# Fitting a minibinder to a winged helix-turn-helix protein

The surface this binder covers combines short stretches of helix with a loop near the start of the target chain, and it mixes aromatic rings, lysines and small polar groups. The target is a winged helix-turn-helix domain-containing protein from Oscillatoriophycideae, and the binder is a helical minibinder of 81 residues.

Target sequence: MPKQAFIAPHLSTEELKEKYRKAKDSVEARRWHFLWKVANGWTVKNSAIAVGISNSYGWKILKSYNGKGIEGVNNEKKERQEHSRGFIPLLNDEQFQKLTKVIKKKSPDGGLWTGPKVARWIEKETGRKKVWNQRGWDYLKKLKYSWQKPRPKHRKGDSIAG

Starting binder: SDDEIEELMNMLVMMAVISNLERFKAKFKEFLALFKKIKHEVDKEHKDFQKETMAELREYFKEFGDKEAEALFKEFEREIQ

Co-folded model of the target and the binder:
């Protein structure tokens, strides 16, 4: 027998209802209405029918909400690029906080933190076999790691391996 | 059945939030067992979503270098064809 669809506890059922009631945009209102019904125990199929969306699109909304919370529903442009790169993070919250503190100090060799150095730190911290250097650069960017000099103009194309 | 499609898709969205490799592999095996049973009932839109999600998960988990996980991804790719 199918269990209730997994809906991450970003918002309570009452908060989902309020998001639906207060939504200014009709598309967003429909997405909140759908999520509110799923939170009340409706199947994704029946919730999708009730709000007038396809079943597969309902699952897409739910996945986006589970991963991004409120920002996964509103589809505002401000976070779209970062979300696509970091959909499934390498670090949990505790590990991320630890990285935040670690990069405030010198790297192990006494120099500045770089993408490769962060990638190796993540491997050690999580037990991962291999972390691509770009993931390390992405974490430095996310943390707004600041070099006093030189000021990086664009590091997006800094591909060490090619 | 509709209930089985709901269960299959629920496993997929749960897999999308699992970060532990062993828990992920366990859920993936459950997903594959059901997928093989009902894949002829799954429409193109659901299959496209499944493919997109699995590609993202494969990218996430490839950093572990786990042979069993890669075999599961390859099995899914064969079965969804």
């Amino acid at each position: 027998m199918p269990k209730q669809a997994f809906i991450a506890p970003h918002l309570s059922t009452e908060e989902l209802k309020e998001k639906y009631r207060k939504a200014k945009d009709s598309v967003e209102a429909r997405r909140w209405h759908f999520l509110w019904k799923v939170a009340n125990g409706w199947t994704v199929k029946n919730s999708a029918i009730a709000v007038g969306i396809s079943n597969s699109y309902g699952w897409k909304i739910l996945k986006s909400y589970n991963g991004k919370g409120i920002e996964g529903v509103n589809n505002e442009k401000k976070e779209r690029q970062e979300h696509s790169r970091g959909f499934i993070p390498l670090l949990n919250d505790e590990q991320f906080q630890k990285l935040t503190k670690v990069i405030k100090k010198k790297s192990p060799d006494g120099g500045l933190w770089t993408g490769p150095k962060v990638a190796r730190w993540i491997e050690k911290e999580t037990g991962r076999k291999k972390v691509w250097n770009q993931r390390g650069w992405d974490y430095l960017k996310k943390l707004k790691y600041s070099w006093q000099k030189p000021r990086p103009k664009h590091r997006k194309g800094d591909s060490i391996a090619g | 059945s509709d209930d089985e499609i709901e269960e299959l898709m629920n496993m997929l969205v749960m897999m999308a939030v699992i970060s532990n490799l062993e828990r992920f592999k366990a859920k993936f095996k459950e997903f594959l067992a059901l997928f093989k049973k009902i894949k002829h009932e799954v429409d193109k839109e659901h299959k496209d979503f499944q493919k997109e999600t699995m590609a993202e998960l494969r990218e996430y988990f490839k950093e572990f270098g786990d042979k069993e996980a890669e075999a599961l991804f390859k099995e899914f790719e064969r079965e969804i064809q």

Nothing here comes from measurement; every structure and outcome is computed.

At the start, binder helix 1 runs across target F6, K45 and W59, while helix 3 meets target residues from N55 to K63. Each round mutates the reference, the best design so far, and its mutations carry forward only if they improve on it. Residues belong to the binder unless marked as the target's.

## Round 1

If we make V13E+E45T, do we lose affinity?

Result: Yes, predicted affinity falls sharply. In the reference, V13 rests against target W59 and K63, and E45 hydrogen-bonds to target S56. The variant has no reliable placement. A charge beside the tryptophan ring may be costly, though the shorter T45 could also miss its hydrogen bond.

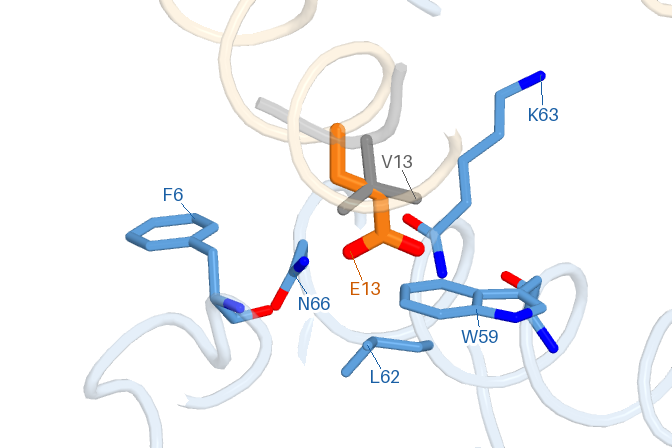
V13E near target W59, L62 and K63, with the old side chain gray, the new one orange and target residues blue. These views use one predicted model apiece and draw its polar contacts as dashes; the text counts only contacts that most of the models share.

## Round 2

Is M9T+V13I a gain-of-affinity change?

Result: No, it greatly reduces predicted affinity. M9 and V13 both lie against target W59, and the variant's position is uncertain. Threonine lacks methionine's flexible reach, while isoleucine adds bulk, so either may spoil the fit around the ring.

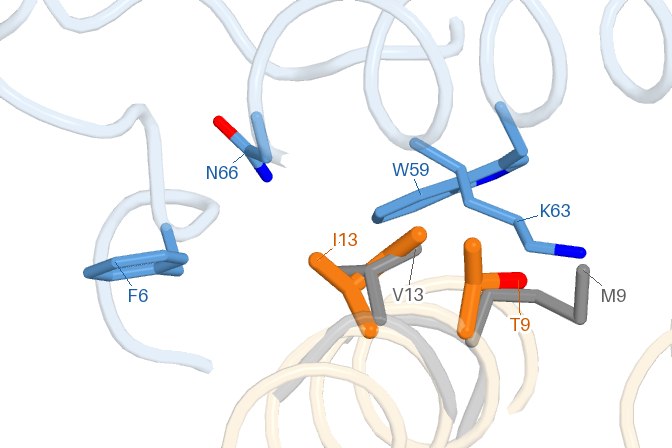
M9T and V13I with target F6, W59 and K63.

## Round 3

Does N10M+F64S bind less well than the reference?

Result: Yes, it is predicted to bind far less well. N10 touches target A5 and W59 and hydrogen-bonds to the backbone of target F6, whereas F64 has no consistent target contact. No dependable complex emerges. Methionine cannot reproduce the amide's hydrogen bonding, and removing the phenylalanine ring might also unsettle the binder's fold.

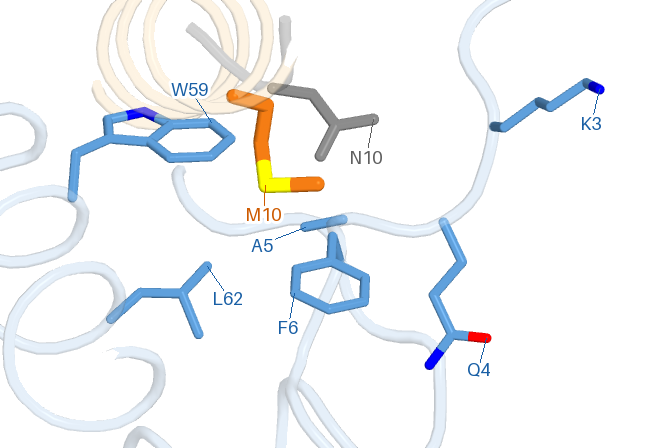
N10M beside target A5, F6 and W59.

## Round 4

Is the interaction likely to be reinforced by D3N+E45N?

Result: No, it is predicted to be severely undermined. D3 contacts target P2 and E45 bonds to target S56, but the variant cannot be placed with confidence. Both mutations remove a negative charge, which may matter against this lysine-rich surface.

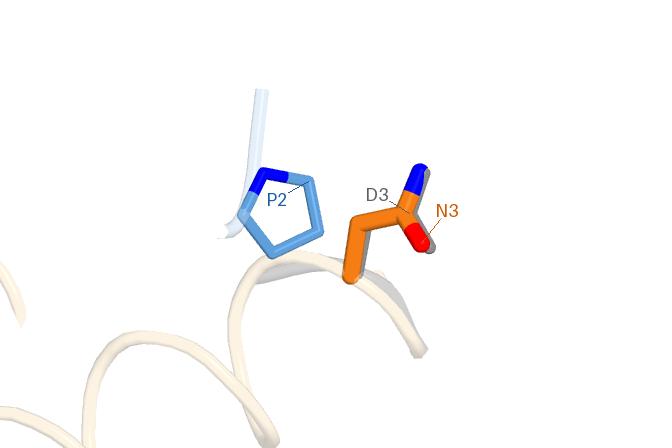
D3N next to target P2.

## Round 5

If we make V17I+Y60I, do we lose affinity?

Result: Yes, modelled affinity drops steeply. V17 sits against target F6 and N66, while Y60 has no lasting target partner. The variant finds no clear binding position. An extra carbon may crowd position 17, but the loss of the tyrosine could equally be responsible.

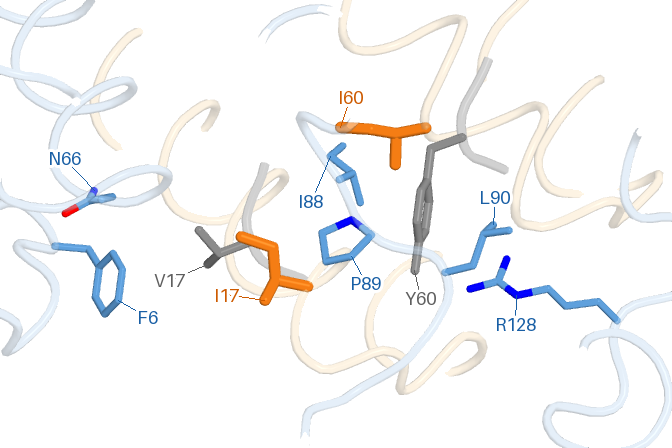
V17I and Y60I with target F6, N66, L90 and R128.

## Round 6

Is K62M+E63V a gain-of-affinity change?

Result: No, predicted affinity is much lower. Two charged residues on helix 3 become hydrophobic. Neither position holds a stable target contact before or after, so the contacts do not explain the loss.

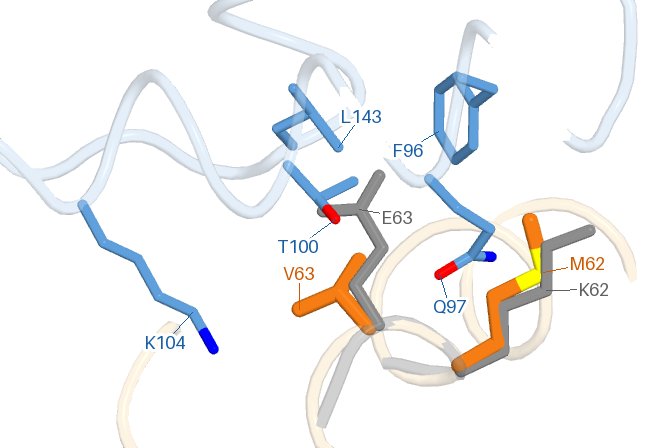
K62M and E63V with target F96, Q97, T100 and K104.

## Round 7

Does E7S+A16M bind less well than the reference?

Result: Yes, computed binding is far weaker. E7 only grazes target P2, whereas S7 hydrogen-bonds to target K3. M16 keeps alanine's contact with target K63 and reaches target F87 and I88, and E45 settles against target S56.

However, D3 leaves target P2, and E6 loses its packing and backbone hydrogen bond with target V44. The added contacts may not repay this loosening at the start of helix 1.

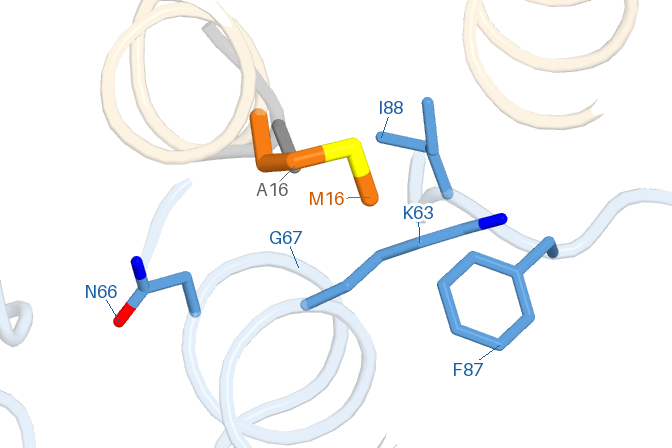
A16M among target K63, F87 and I88.

## Round 8

Is the interaction likely to be reinforced by E6L+V13I?

Result: No, it is predicted to weaken greatly. E6 nestles among target P2, T43, V44 and W59 and hydrogen-bonds to the backbone of target V44 and K45. Leucine's side chain cannot form those bonds, and the variant lacks a trustworthy pose. Still, V13I also appears in round 2, so it may share the blame.

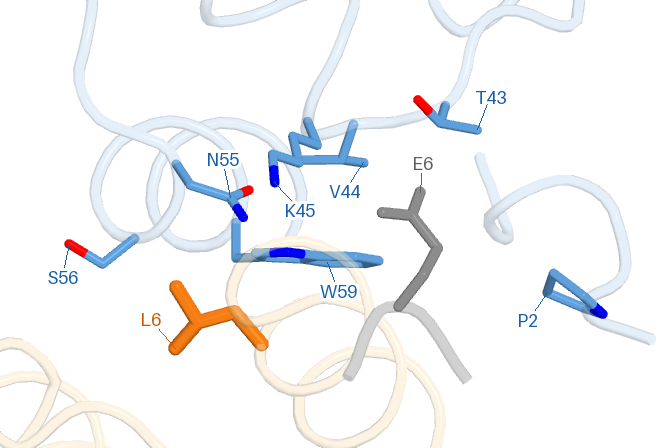
E6L near target T43, V44, K45 and W59.

## Round 9

If we make L57Q+Y60A, do we lose affinity?

Result: Yes, predicted affinity falls a long way. Neither original residue steadily touches the target, nor does Q57, and A60 merely brushes target Q148. The binder shifts, and E6 loses contact with target W59. The two large helix 3 side chains may support the interface indirectly, through the binder's own packing.

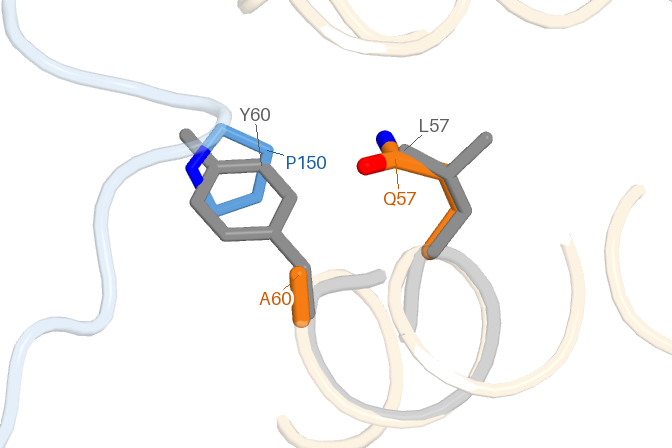
L57Q and Y60A with target P150.

## Round 10

Is M9Q+E56F a gain-of-affinity change?

Result: No, it cuts predicted affinity heavily. M9 leans on target W59, and E56 forms a salt bridge with target K63. The variant's contacts are unresolved. Glutamine makes the ring's partner polar, and phenylalanine cannot supply the negative charge, so either could account for the drop.

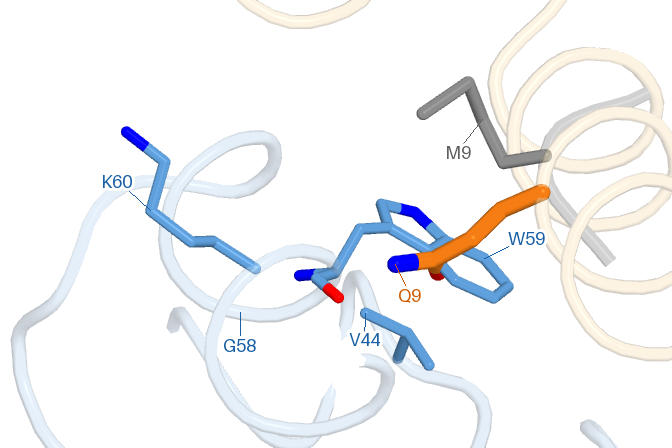
M9Q beside target V44, W59 and K60.

## Round 11

Does A16S+H46N bind less well than the reference?

Result: No, it is predicted to bind better, and it becomes the reference. S16 touches target K63 as alanine does. Where H46 simply rests on target N55 and S56, N46 hydrogen-bonds to the first and stays against the second.

The binder also shifts: V13 reaches target L62, Y60 bonds to the backbone of target L90, and E63 forms a salt bridge with target R128. A compact amide plausibly suits the polar patch facing position 46, but neither mutation is tested alone.

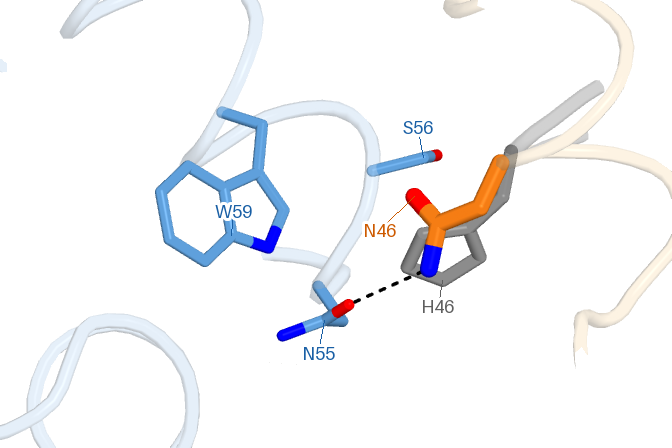
H46N with target N55, S56 and W59.

## Round 12

Is the interaction likely to be reinforced by M11L+R23K?

Result: Yes, it is predicted to strengthen, so both mutations join A16S+H46N in the reference. Position 11 on helix 1 stays hydrophobic, position 23 on helix 2 stays positive, and neither consistently touches the target before or after. The binder moves again, parting D3 and E6 from target P2 and breaking Y60's bond to target L90. These contacts leave the gain unexplained.

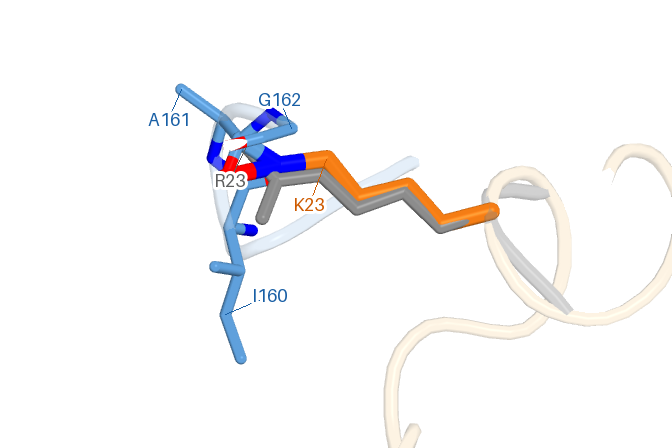
R23K with target I160, A161 and G162.

## Round 13

If we make E45R+E63R, do we lose affinity?

Result: Yes, expected affinity falls sharply. In the current reference, E45 only skims target S56 and E63 has no steady target partner. The variant cannot be reliably positioned. Two charge reversals may make the binder less attractive to a positively charged target, even without close contact.

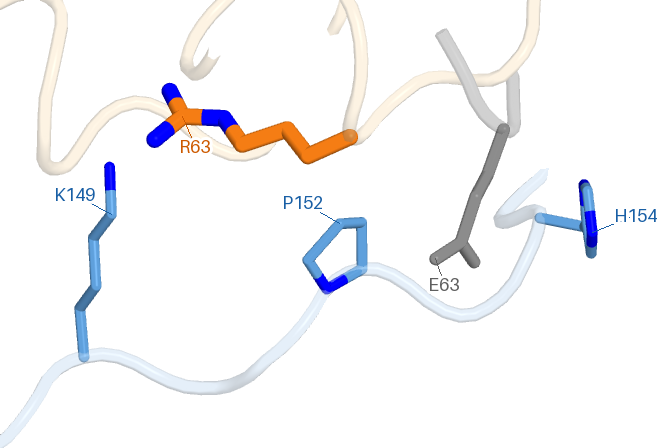
E63R with target K149, P152 and H154.

## Round 14

Is K23L+E45H a gain-of-affinity change?

Result: No, it greatly lowers modelled affinity. K23 makes no regular target contact and E45 only a glancing one, yet the variant has no convincing pose. Direct contacts explain little, although removing the negative charge at position 45 again accompanies a loss.

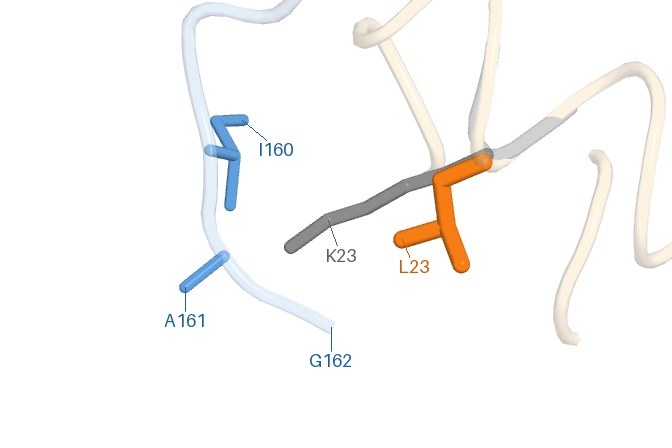
K23L with target I160, A161 and G162.

## Round 15

Does F49Q+L57M bind less well than the reference?

Result: Yes, predicted binding is much poorer. F49 lies against target W59, K60 and K63, while L57 has no persistent target contact. The variant's placement is uncertain. Glutamine probably replaces a broad ring poorly against tryptophan and the lysines' carbon chains, but position 57 also changes in round 9 and may contribute.

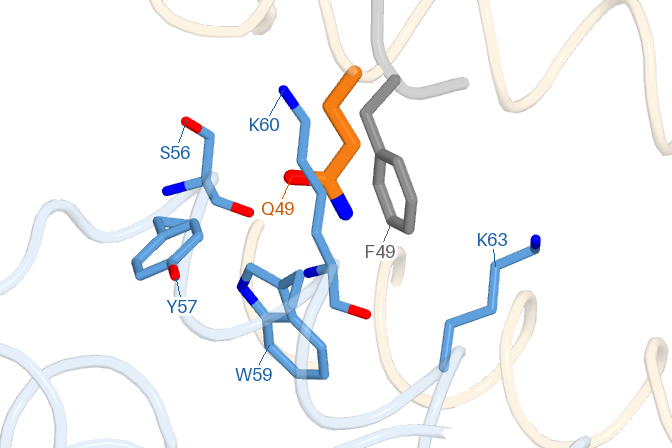
F49Q among target W59, K60 and K63.

## What this target wants

The best design is the one from round 12, M11L+A16S+R23K+H46N. It is predicted to bind far better than the start, and its interface is modelled with confidence.

Final binder: SDDEIEELMNLLVMMSVISNLEKFKAKFKEFLALFKKIKHEVDKENKDFQKETMAELREYFKEFGDKEAEALFKEFEREIQ

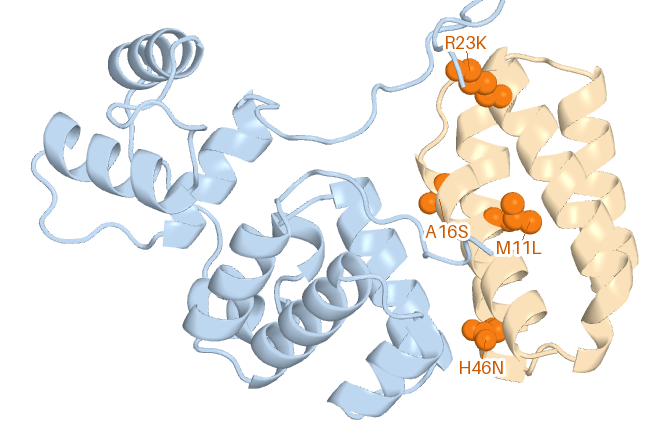
The whole final complex, with the target pale blue, the binder pale orange and side chains that differ from the start as orange spheres.

The predictions favor a hydrophobic center, with M9, V13 and aromatic F49 around target W59, and M14 and V17 against target F6. Beside it, they favor side chains that hydrogen-bond to exposed backbone: E6 to target V44 and K45, and N10 to target F6.

At the edges, acidic D2, E7 and E56 pair with target K45, K3 and K63, respectively. Small S16 and T53 also touch target K63, and the amide of N46 bonds to target N55.

Because all mutations come in pairs, advice on single positions is tentative. The predictions favor avoiding polar replacements at 9 and 49, extra bulk or charge at 13, extra bulk at 17, and hydrophobic replacements at 6 and 10. They also favor keeping the acids and large side chains of helix 3, including E45, L57, Y60 and E63, even where these make little or no contact with the target.